Biochemist: The target is a Spore coat protein U/FanG domain-containing protein from Gammaproteobacteria.

Target sequence: MDKNMKKTLTALALGSTLMSTAVITSAAELTDSFDVLLNLQSSCTLDSTTDLDFGDQTDADVVAGNIDAANSVTVTCSNGADFTIGLTNGANFGDGPVATERAMKSANASYVSYQIFQDSGRTTAWTDTDDVAFNGTGASQNIDIYGRIPAQTPTIDAADTFNATGLALTDTVTVTLTY

Starting minibinder sequence: DDEGIDTITMNVSYGDDPRDRFKISLVVNLKGLSPAERAKTLADALAFMRRVREKKLRRLRRRRAARQ

Predicted structure:
């Protein structure tokens, strides 16, 4: 009873001391997590626009048609931002010689119809149903807008003075920037 | 001669879902317009902004439905 119990006690004491210091911290670990969240938003500014100016043209020039001009919208958007530019159809849509187009108007309701396009080749119209997509550069960037006076007979009101000094016709197009 | 405000800028944020929020900036040129022309131009510009908003919202609703 005596020597065998001593050997057993010695082995148990040595084993228990070493095992208890190594095991407790690794066997019953509970884990949980939390999310780290960011809603990163782009920013844009619509900095400026230039006028779409067809300049001085004769009625013969307008009858011949395809008088081209261009202007630009300047924006600054975050690099890689998605944005769109929209244009209204102007104040005088359908009132000119070409009933499906924008029009410039004089004070006495003389009219010349005109078109706006998305591309320099003037193949894709830019109407109030077109939100044209772009990507921001992080710096100032120009969005080009392409205008054309198609062949037409101008509508000249009898109340207007139409001579070599010229007759001023205007329209107003509103720009939207969506981002 | 400047008789009033030449330009109105509006910046509006839309969206009820943080993943689908968007902003519209509207610039309305009123230079050289009579009071009646200013009122019509503003009304037309606001109607246009509403159409742009609704078109964008319809696209976002379709995108949200496709995720669900």
């Amino acid at each position: 009873m005596d020597k065998n119990m001593k050997k057993t006690l010695t082995a148990l004491a040595l084993g228990s001391t070493l095992m208890s210091t190594a095991v407790i911290t690794s066997a019953a670990e509970l884990t949980d997590s939390f999310d780290v969240l960011l809603n990163l938003q782009s920013s844009c500014t619509l900095d400026s626009t230039t006028d779409l100016d067809f300049g001085d043209q004769t009625d013969a020039d307008v009858v011949a048609g395809n008088i081209d001009a261009a202007n630009s919208v300047t924006v600054t958007c975050s690099n890689g931002a998605d944005f769109t530019i929209g244009l209204t159809n102007g104040a005088n849509f359908g009132d000119g010689p070409v009933a499906t187009e924008r029009a410039m108007k004089s004070a006495n309701a003389s009219y010349v119809s005109y078109q706006i396009f998305q591309d320099s080749g003037r193949t894709t119209a830019w109407t109030d149903t077109d939100d044209v997509a772009f990507n921001g550069t992080g710096a100032s960037q120009n969005i080009d807008i392409y205008g054309r006076i198609p062949a037409q007979t101008p509508t000249i009101d009898a109340a207007d003075t139409f001579n070599a000094t010229g007759l001023a016709l205007t329209d107003t197009v509103t720009v939207t920037l969506t981002y | 001669d400047d008789e009033g405000i030449d330009t109105i800028t509006m910046n509006v944020s839309y969206g009820d879902d943080p993943r689908d929020r968007f902003k519209i900036s509207l610039v309305v040129n009123l230079k050289g317009l009579s009071p009646a022309e200013r009122a019509k131009t503003l009304a037309d510009a606001l109607a246009f902004m509403r159409r742009v908003r609704e078109k964008k919202l319809r696209r976002l609703r379709r995108r949200r439905a496709a995720r669900q």

Structural biologist: All structures and binding changes here are computational predictions, not measurements.

Biochemist: What does Ile24→Arg/Val52→Arg do to the starting binder?

Structural biologist: The modelled interaction gets weaker. Ile24, on the binder's second strand, originally rests against the target's Thr176 and Thr178, which Val52 on the first helix just reaches. The mutant cannot be placed reliably, but long, charged side chains may suit this threonine surface poorly. The starting design remains the current lead.

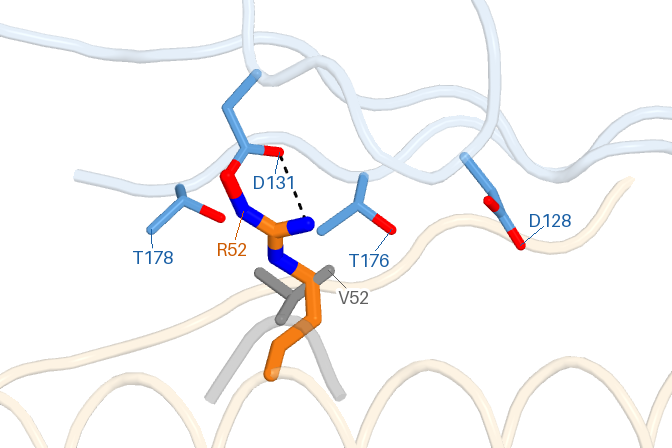
Val52→Arg, with the old side chain gray, the new one orange, and target residues Asp128, Asp131, Thr176 and Thr178 blue. Each close-up shows one of several predicted models, with close polar atoms joined by dashes; the text follows the consensus of the predictions, so the two can differ.

Biochemist: What about Pro18→His?

Structural biologist: It is predicted to be harmful. The binder's Pro18 lies in a loop, grazing the target's Asn39. Proline's rigidity may help shape that loop, though there is no dependable model of the mutant complex to support this.

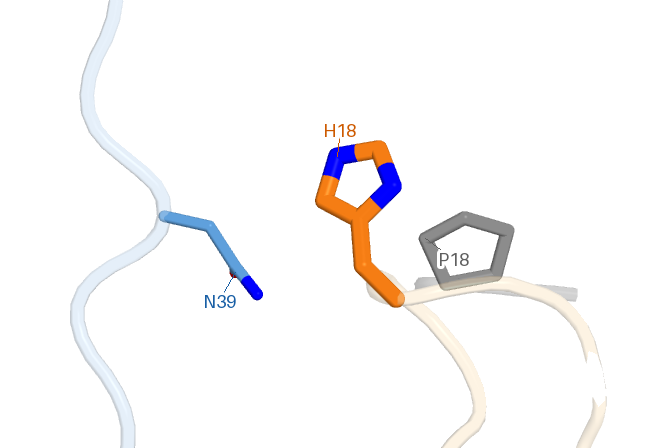
Pro18→His beside the target's Asn39.

Biochemist: And Lys55→Arg?

Structural biologist: The modelled interaction gets much stronger, making this the current lead. On the binder's helix, lysine forms a salt bridge with the target's Asp131 and a hydrogen bond to the Thr129 backbone. Arginine keeps the bridge, lies against Thr129 and bonds to the backbone of the target's Asp128. Its broad guanidinium group probably fits this acidic loop better. The binder's Leu26 also gains contact with the target's Thr176.

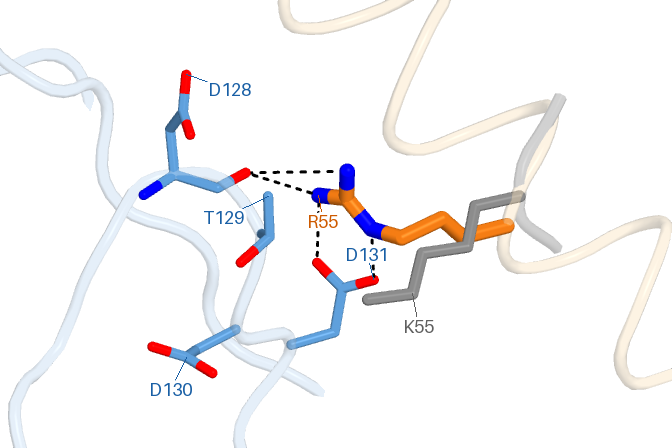
Lys55→Arg with target residues Asp128, Thr129, Asp130 and Asp131.

Biochemist: How does Phe22→Ile/Ser25→Val/Leu26→Gln/Lys40→Phe fare?

Structural biologist: Predicted binding is far weaker, so the lead stands. The contacts do not readily explain it: Val25 adds packing on the target's Tyr179, Gln26 hydrogen-bonds to its Thr176, and Phe40 meets its Ala91. The binder's Ile24 does lose its hold on Thr176, but no single substitution can be blamed.

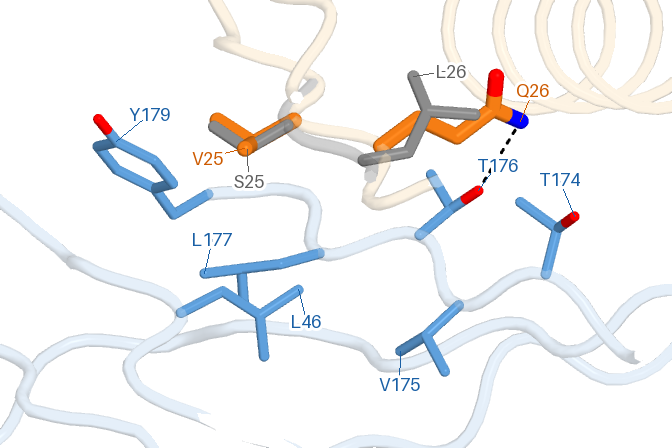
Ser25→Val/Leu26→Gln with target residues including Thr174, Thr176, Leu177 and Tyr179.

Biochemist: What happens with Lys40→Glu/Phe48→Met?

Structural biologist: The pair is predicted to be very harmful. From the binder's helix, Phe48 covers the target's Gly86, Leu87, Thr88, Asp128 and Thr176. Methionine loses Thr176, as does the binder's Ile24, while position 40 only skims the target's Ala91 with either side chain. A flat ring may cover this patch better, although the charge reversal could also matter.

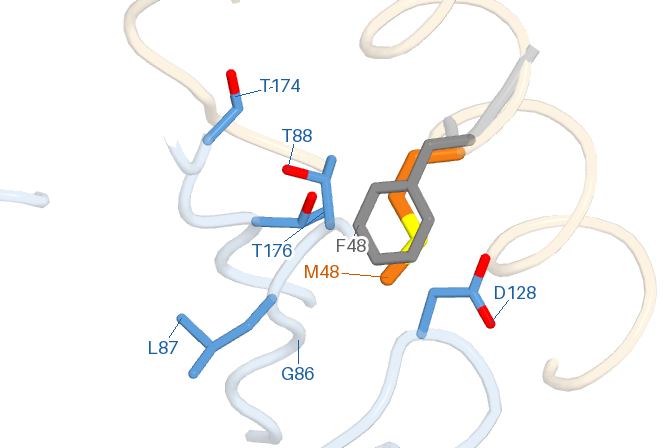
Phe48→Met with target residues including Gly86, Leu87, Thr88, Asp128 and Thr176.

Biochemist: And Ser25→Leu/Leu26→Ala?

Structural biologist: This mutant strengthens the modelled interaction and becomes the current lead. Binder position 25 keeps its backbone hydrogen bond with the target's Leu177, and leucine adds packing against that residue, Thr45 and Leu46. Alanine at 26 largely gives up the target's Thr174 and Thr176. Neighbouring side chains point to opposite faces of a strand, so nonpolar bulk may be more useful on the face of 25, though neither substitution is tested alone.

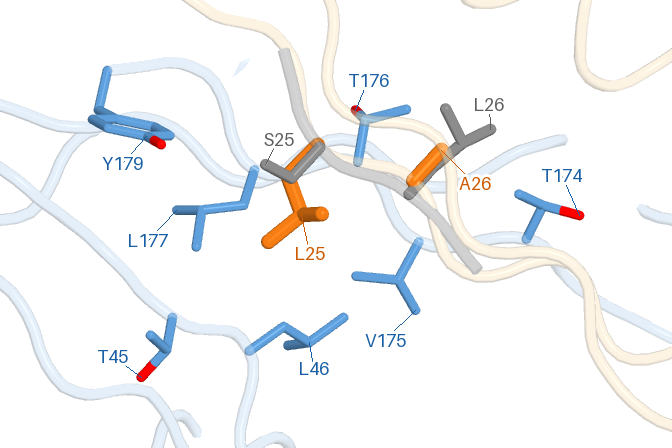
Ser25→Leu/Leu26→Ala with target residues including Thr45, Leu46, Thr174, Thr176 and Leu177.

Biochemist: What comes of Asn11→Ile/Phe22→Val/Ala26→Ile/Lys56→His?

Structural biologist: The modelled interaction gets much weaker. Val22 settles against the target's Thr178, where His56 also keeps contact, and Ile26 reaches its Thr174 and Thr176. However, the hydrogen bond from Asn11, on the binder's first strand, to the target's Tyr179 disappears, and Phe48 slips off the target's Gly86. Those losses may outweigh the added packing.

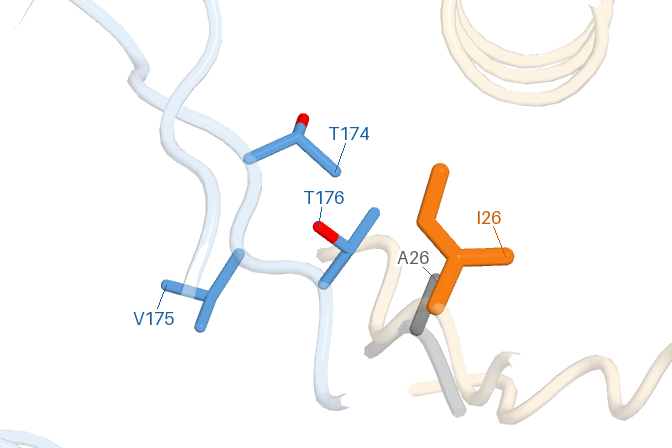
Ala26→Ile beside the target's Thr174, Val175 and Thr176.

Biochemist: How about Ile24→Ser/Ala26→Gln/Ala45→Asn/Arg55→Tyr?

Structural biologist: That set is predicted to be very harmful, and how the mutant would sit is uncertain. In the current lead, Ile24 and Ala45 lie on the target's threonines and Arg55 pairs with its Asp131. Making the first two polar while removing the positive charge plausibly undermines both regions.

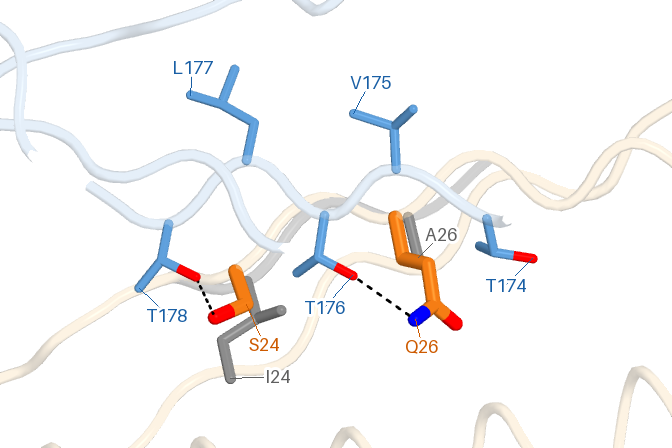
Ile24→Ser/Ala26→Gln with the target's residues from Thr174 to Thr178.

Biochemist: And Lys23→Ser/Leu25→Val/Phe48→Arg/Val52→Leu?

Structural biologist: Predicted binding weakens sharply. No trustworthy arrangement emerges, so the new contacts are unknown. Arginine replaces the binder's ring over the target's Gly86 to Thr88, and valine shortens the side chain reaching its Thr45 and Leu46. Either could contribute.

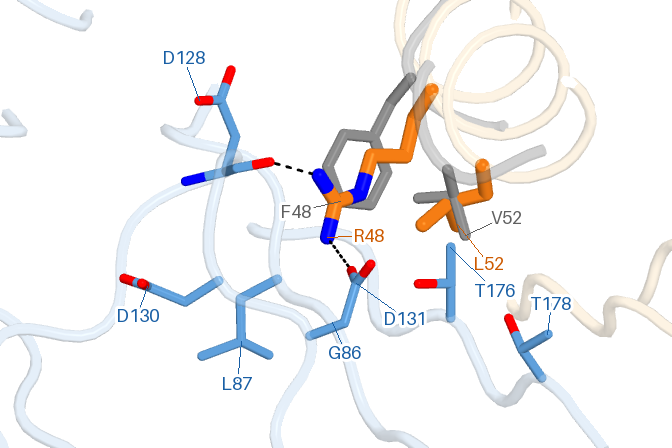
Phe48→Arg/Val52→Leu with target residues including Gly86, Leu87, Asp128, Asp131 and Thr176.

Biochemist: What does Tyr14→Leu/Lys23→Arg/Val27→Arg/Val28→Ile do?

Structural biologist: It is predicted to be helpful, and all four substitutions enter the current lead. Where Val27 simply leans on the target's Leu46, Arg27 also contacts its Ser48, hydrogen-bonds to its Asp47 backbone and pairs backbone to backbone with its Val175. A long stem with a polar tip seems suited to that stretch, though the credit cannot be divided. Arg23 retains lysine's contacts with the target's Tyr179, position 28 still only brushes its Thr174, and position 14 makes no lasting contact.

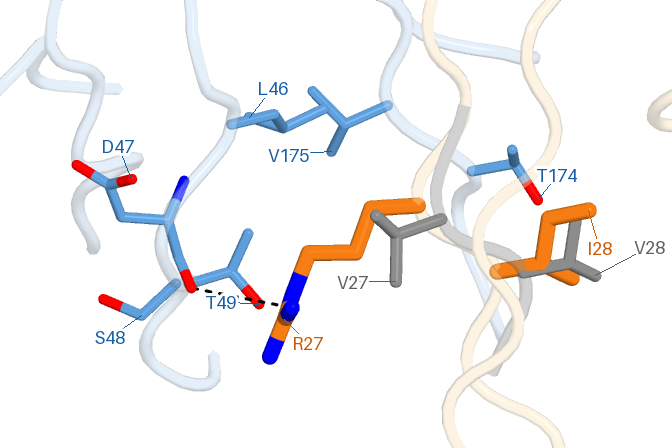
Val27→Arg/Val28→Ile with target residues including Leu46, Asp47, Ser48, Thr174 and Val175.

Biochemist: What about Arg21→Ser?

Structural biologist: It is predicted to be harmless but brings no gain, so the lead keeps arginine. Binder position 21 loses only glancing contact with the target's Asn39 and Gln41, which apparently contributes little.

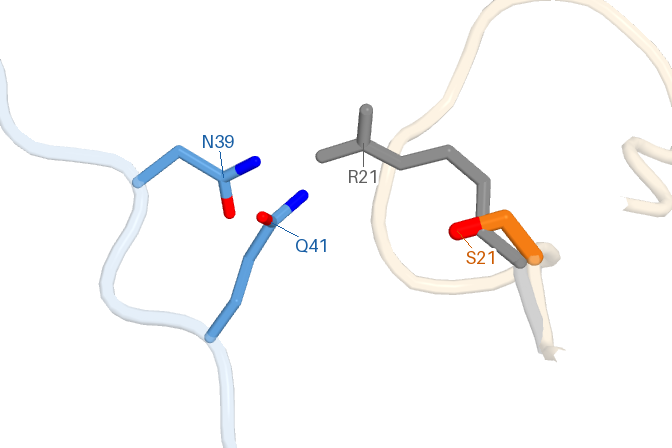
Arg21→Ser near the target's Asn39 and Gln41.

Biochemist: And Ile28→Val?

Structural biologist: The modelled interaction gets weaker. Either side chain scarcely reaches the target's Thr174, but with valine the binder's Ala45 loses its packing there. This reversal isolates a benefit of isoleucine, whose extra carbon may help position the binder's helix against the target.

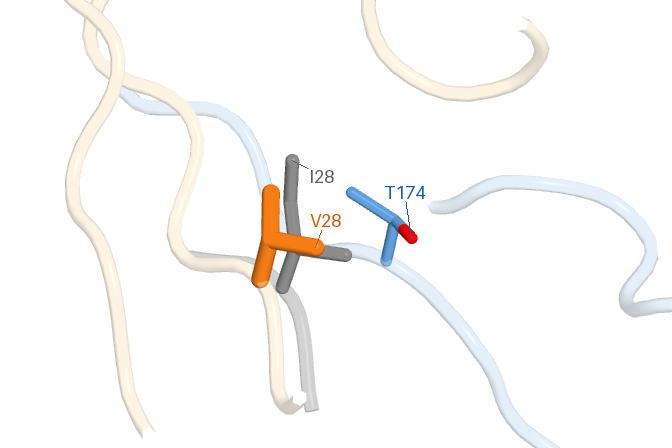
Ile28→Val near the target's Thr174.

Biochemist: How does Ala26→Met/Asn29→Gln/Thr41→Leu/Arg55→Lys compare?

Structural biologist: Its computed interaction is far weaker. Met26 gains packing on the target's Thr174 and Thr176, and Leu41 on its Thr172, while Gln29 stays peripheral. Lys55 keeps the salt bridge to the target's Asp131, but its hydrogen bond moves from the Asp128 backbone back to Thr129. Given arginine's earlier benefit alone, that reversal is a likely contributor.

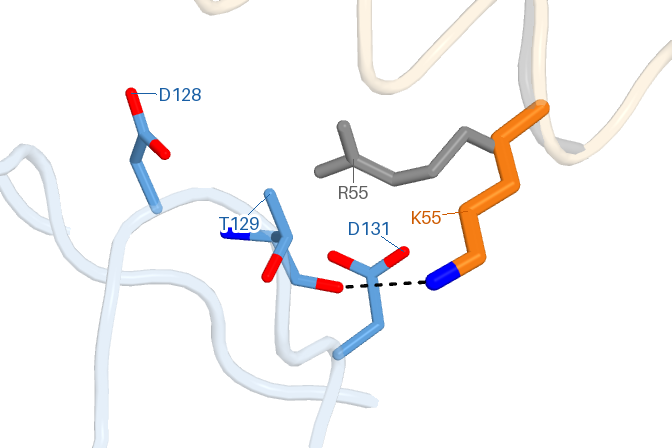
Arg55→Lys with the target's Asp128, Thr129 and Asp131.

Biochemist: What happens with Arg21→Gln/Leu25→Lys/Ala26→Ser/Val52→Lys?

Structural biologist: Together they are predicted to be very harmful, and the mutant's placement is unresolved. In the current lead, Leu25 now rests on the target's Tyr179, and Val52 borders its Thr176 and Thr178. Lysines there might be partly buried, which is costly for a charged group.

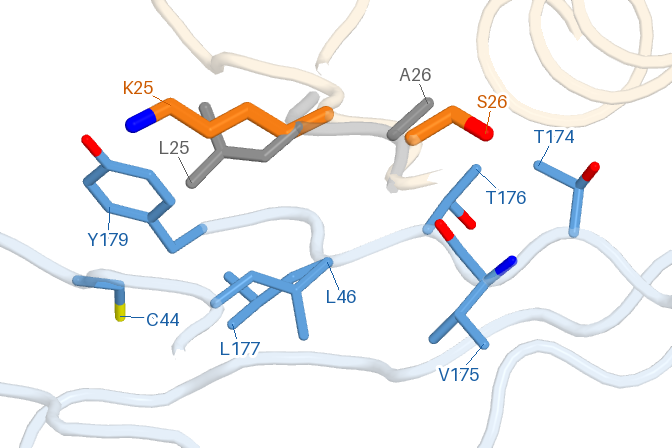
Leu25→Lys/Ala26→Ser, overlaid on the earlier design's pose, with target residues including Leu46, Thr176, Leu177 and Tyr179.

Biochemist: And Phe22→Leu/Arg23→Lys/Leu25→Phe/Arg51→Val?

Structural biologist: The modelled interaction weakens greatly. Valine cannot make Arg51's salt bridge to the target's Asp128, and Leu22 loses the packing that Phe22 has on its Thr178. Phe25 lies against the target's Leu46 instead of Tyr179, while the binder's Arg27 lets go of the target's Asp47 and Ser48. A new salt bridge from the binder's Lys56 to the target's Asp131 apparently cannot compensate.

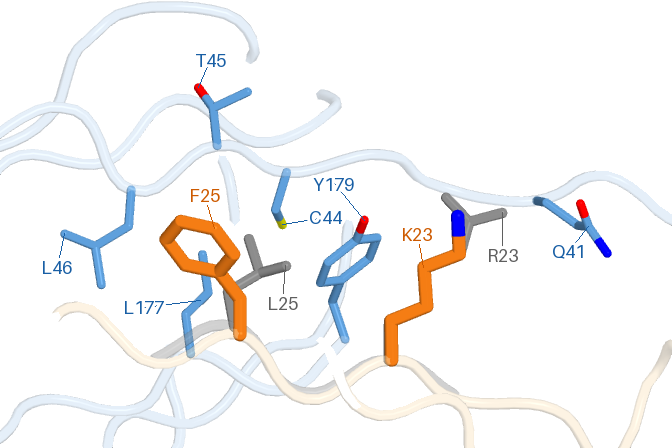
Leu25→Phe/Arg23→Lys with target residues including Thr45, Leu46, Leu177 and Tyr179.

Biochemist: What about Arg27→Asn/Leu33→Phe?

Structural biologist: This pair is predicted to be harmful. Asn27 touches the target's Leu46 and bonds to its backbone, but lacks arginine's links to the target's Asp47, Ser48 and Val175. The binder's Ala45 also loses the target's Thr174, and loop position 33 stays marginal. Asparagine's shorter reach is a plausible cause.

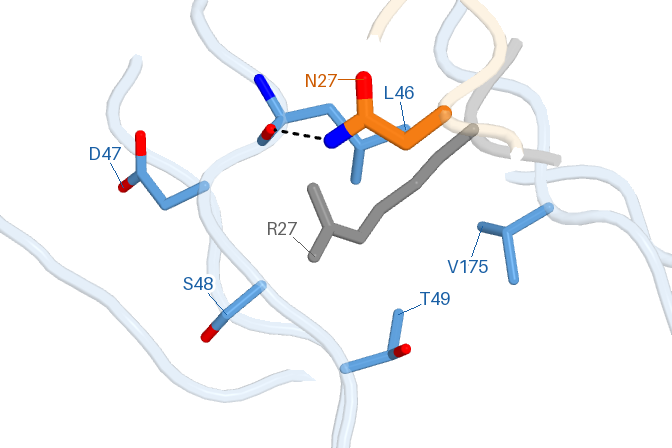
Arg27→Asn with the target's Leu46, Asp47, Ser48, Thr49 and Val175.

Biochemist: And Arg23→Ser/Leu25→Ile?

Structural biologist: The modelled interaction is essentially unchanged, and the current lead stays. Both binder positions keep their backbone hydrogen bonds, to the target's Tyr179 and Leu177 respectively, and both still contact Tyr179. Ile25 adds the target's Leu46, while the binder's Phe22 leaves the target's Thr178, so gain and loss may cancel.

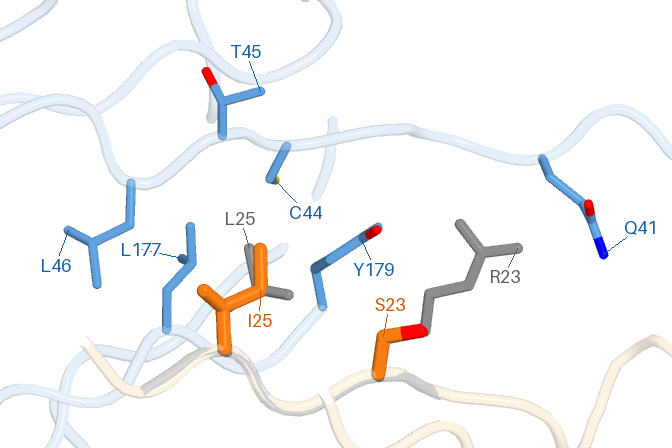
Arg23→Ser/Leu25→Ile with target residues including Leu46, Leu177 and Tyr179.

Biochemist: Which design comes out best overall?

Structural biologist: The one carrying Tyr14→Leu/Lys23→Arg/Ser25→Leu/Leu26→Ala/Val27→Arg/Val28→Ile/Lys55→Arg. Its interface is confidently modelled, and its predicted interaction is much stronger than the starting design's.

Final sequence: DDEGIDTITMNVSLGDDPRDRFRILARINLKGLSPAERAKTLADALAFMRRVRERKLRRLRRRRAARQ

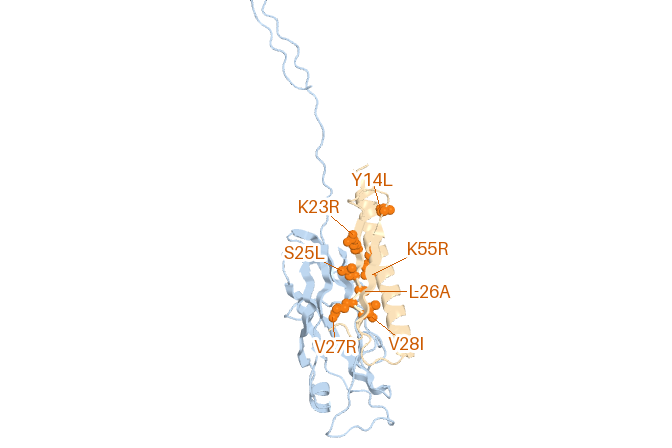
The whole final complex, with the target pale blue, the binder pale orange and side chains that differ from the start as orange spheres.

Biochemist: So what does this target want from a binder?

Structural biologist: The predictions favor a strand whose positions 23, 25 and 27 pair through the backbone with the target's Tyr179, Leu177 and Val175. Position 23 seems tolerant, 25 does well with leucine or isoleucine, and arginine at 27 reaches the target's Leu46 to Ser48. On the strand's other face, they favor Ile24 against the target's threonines and Ile28 as probable support. Alanine suffices at 26.

On the binder's helix, they favor a small Ala45 against the target's Thr174, an aromatic Phe48 over its Gly86 to Thr88, and arginines at 51 and 55 for its Asp128 and Asp131. Arginine over lysine at 55 is the clearest single gain, and the binder's Pro18 is worth keeping.

They argue against losing that ring or those salt bridges, and against charges at binder positions 24, 25 and 52, though this evidence comes from combined substitutions. Added packing is no guarantee either: several mutants gain contacts while disturbing existing ones, and their predicted binding is much weaker.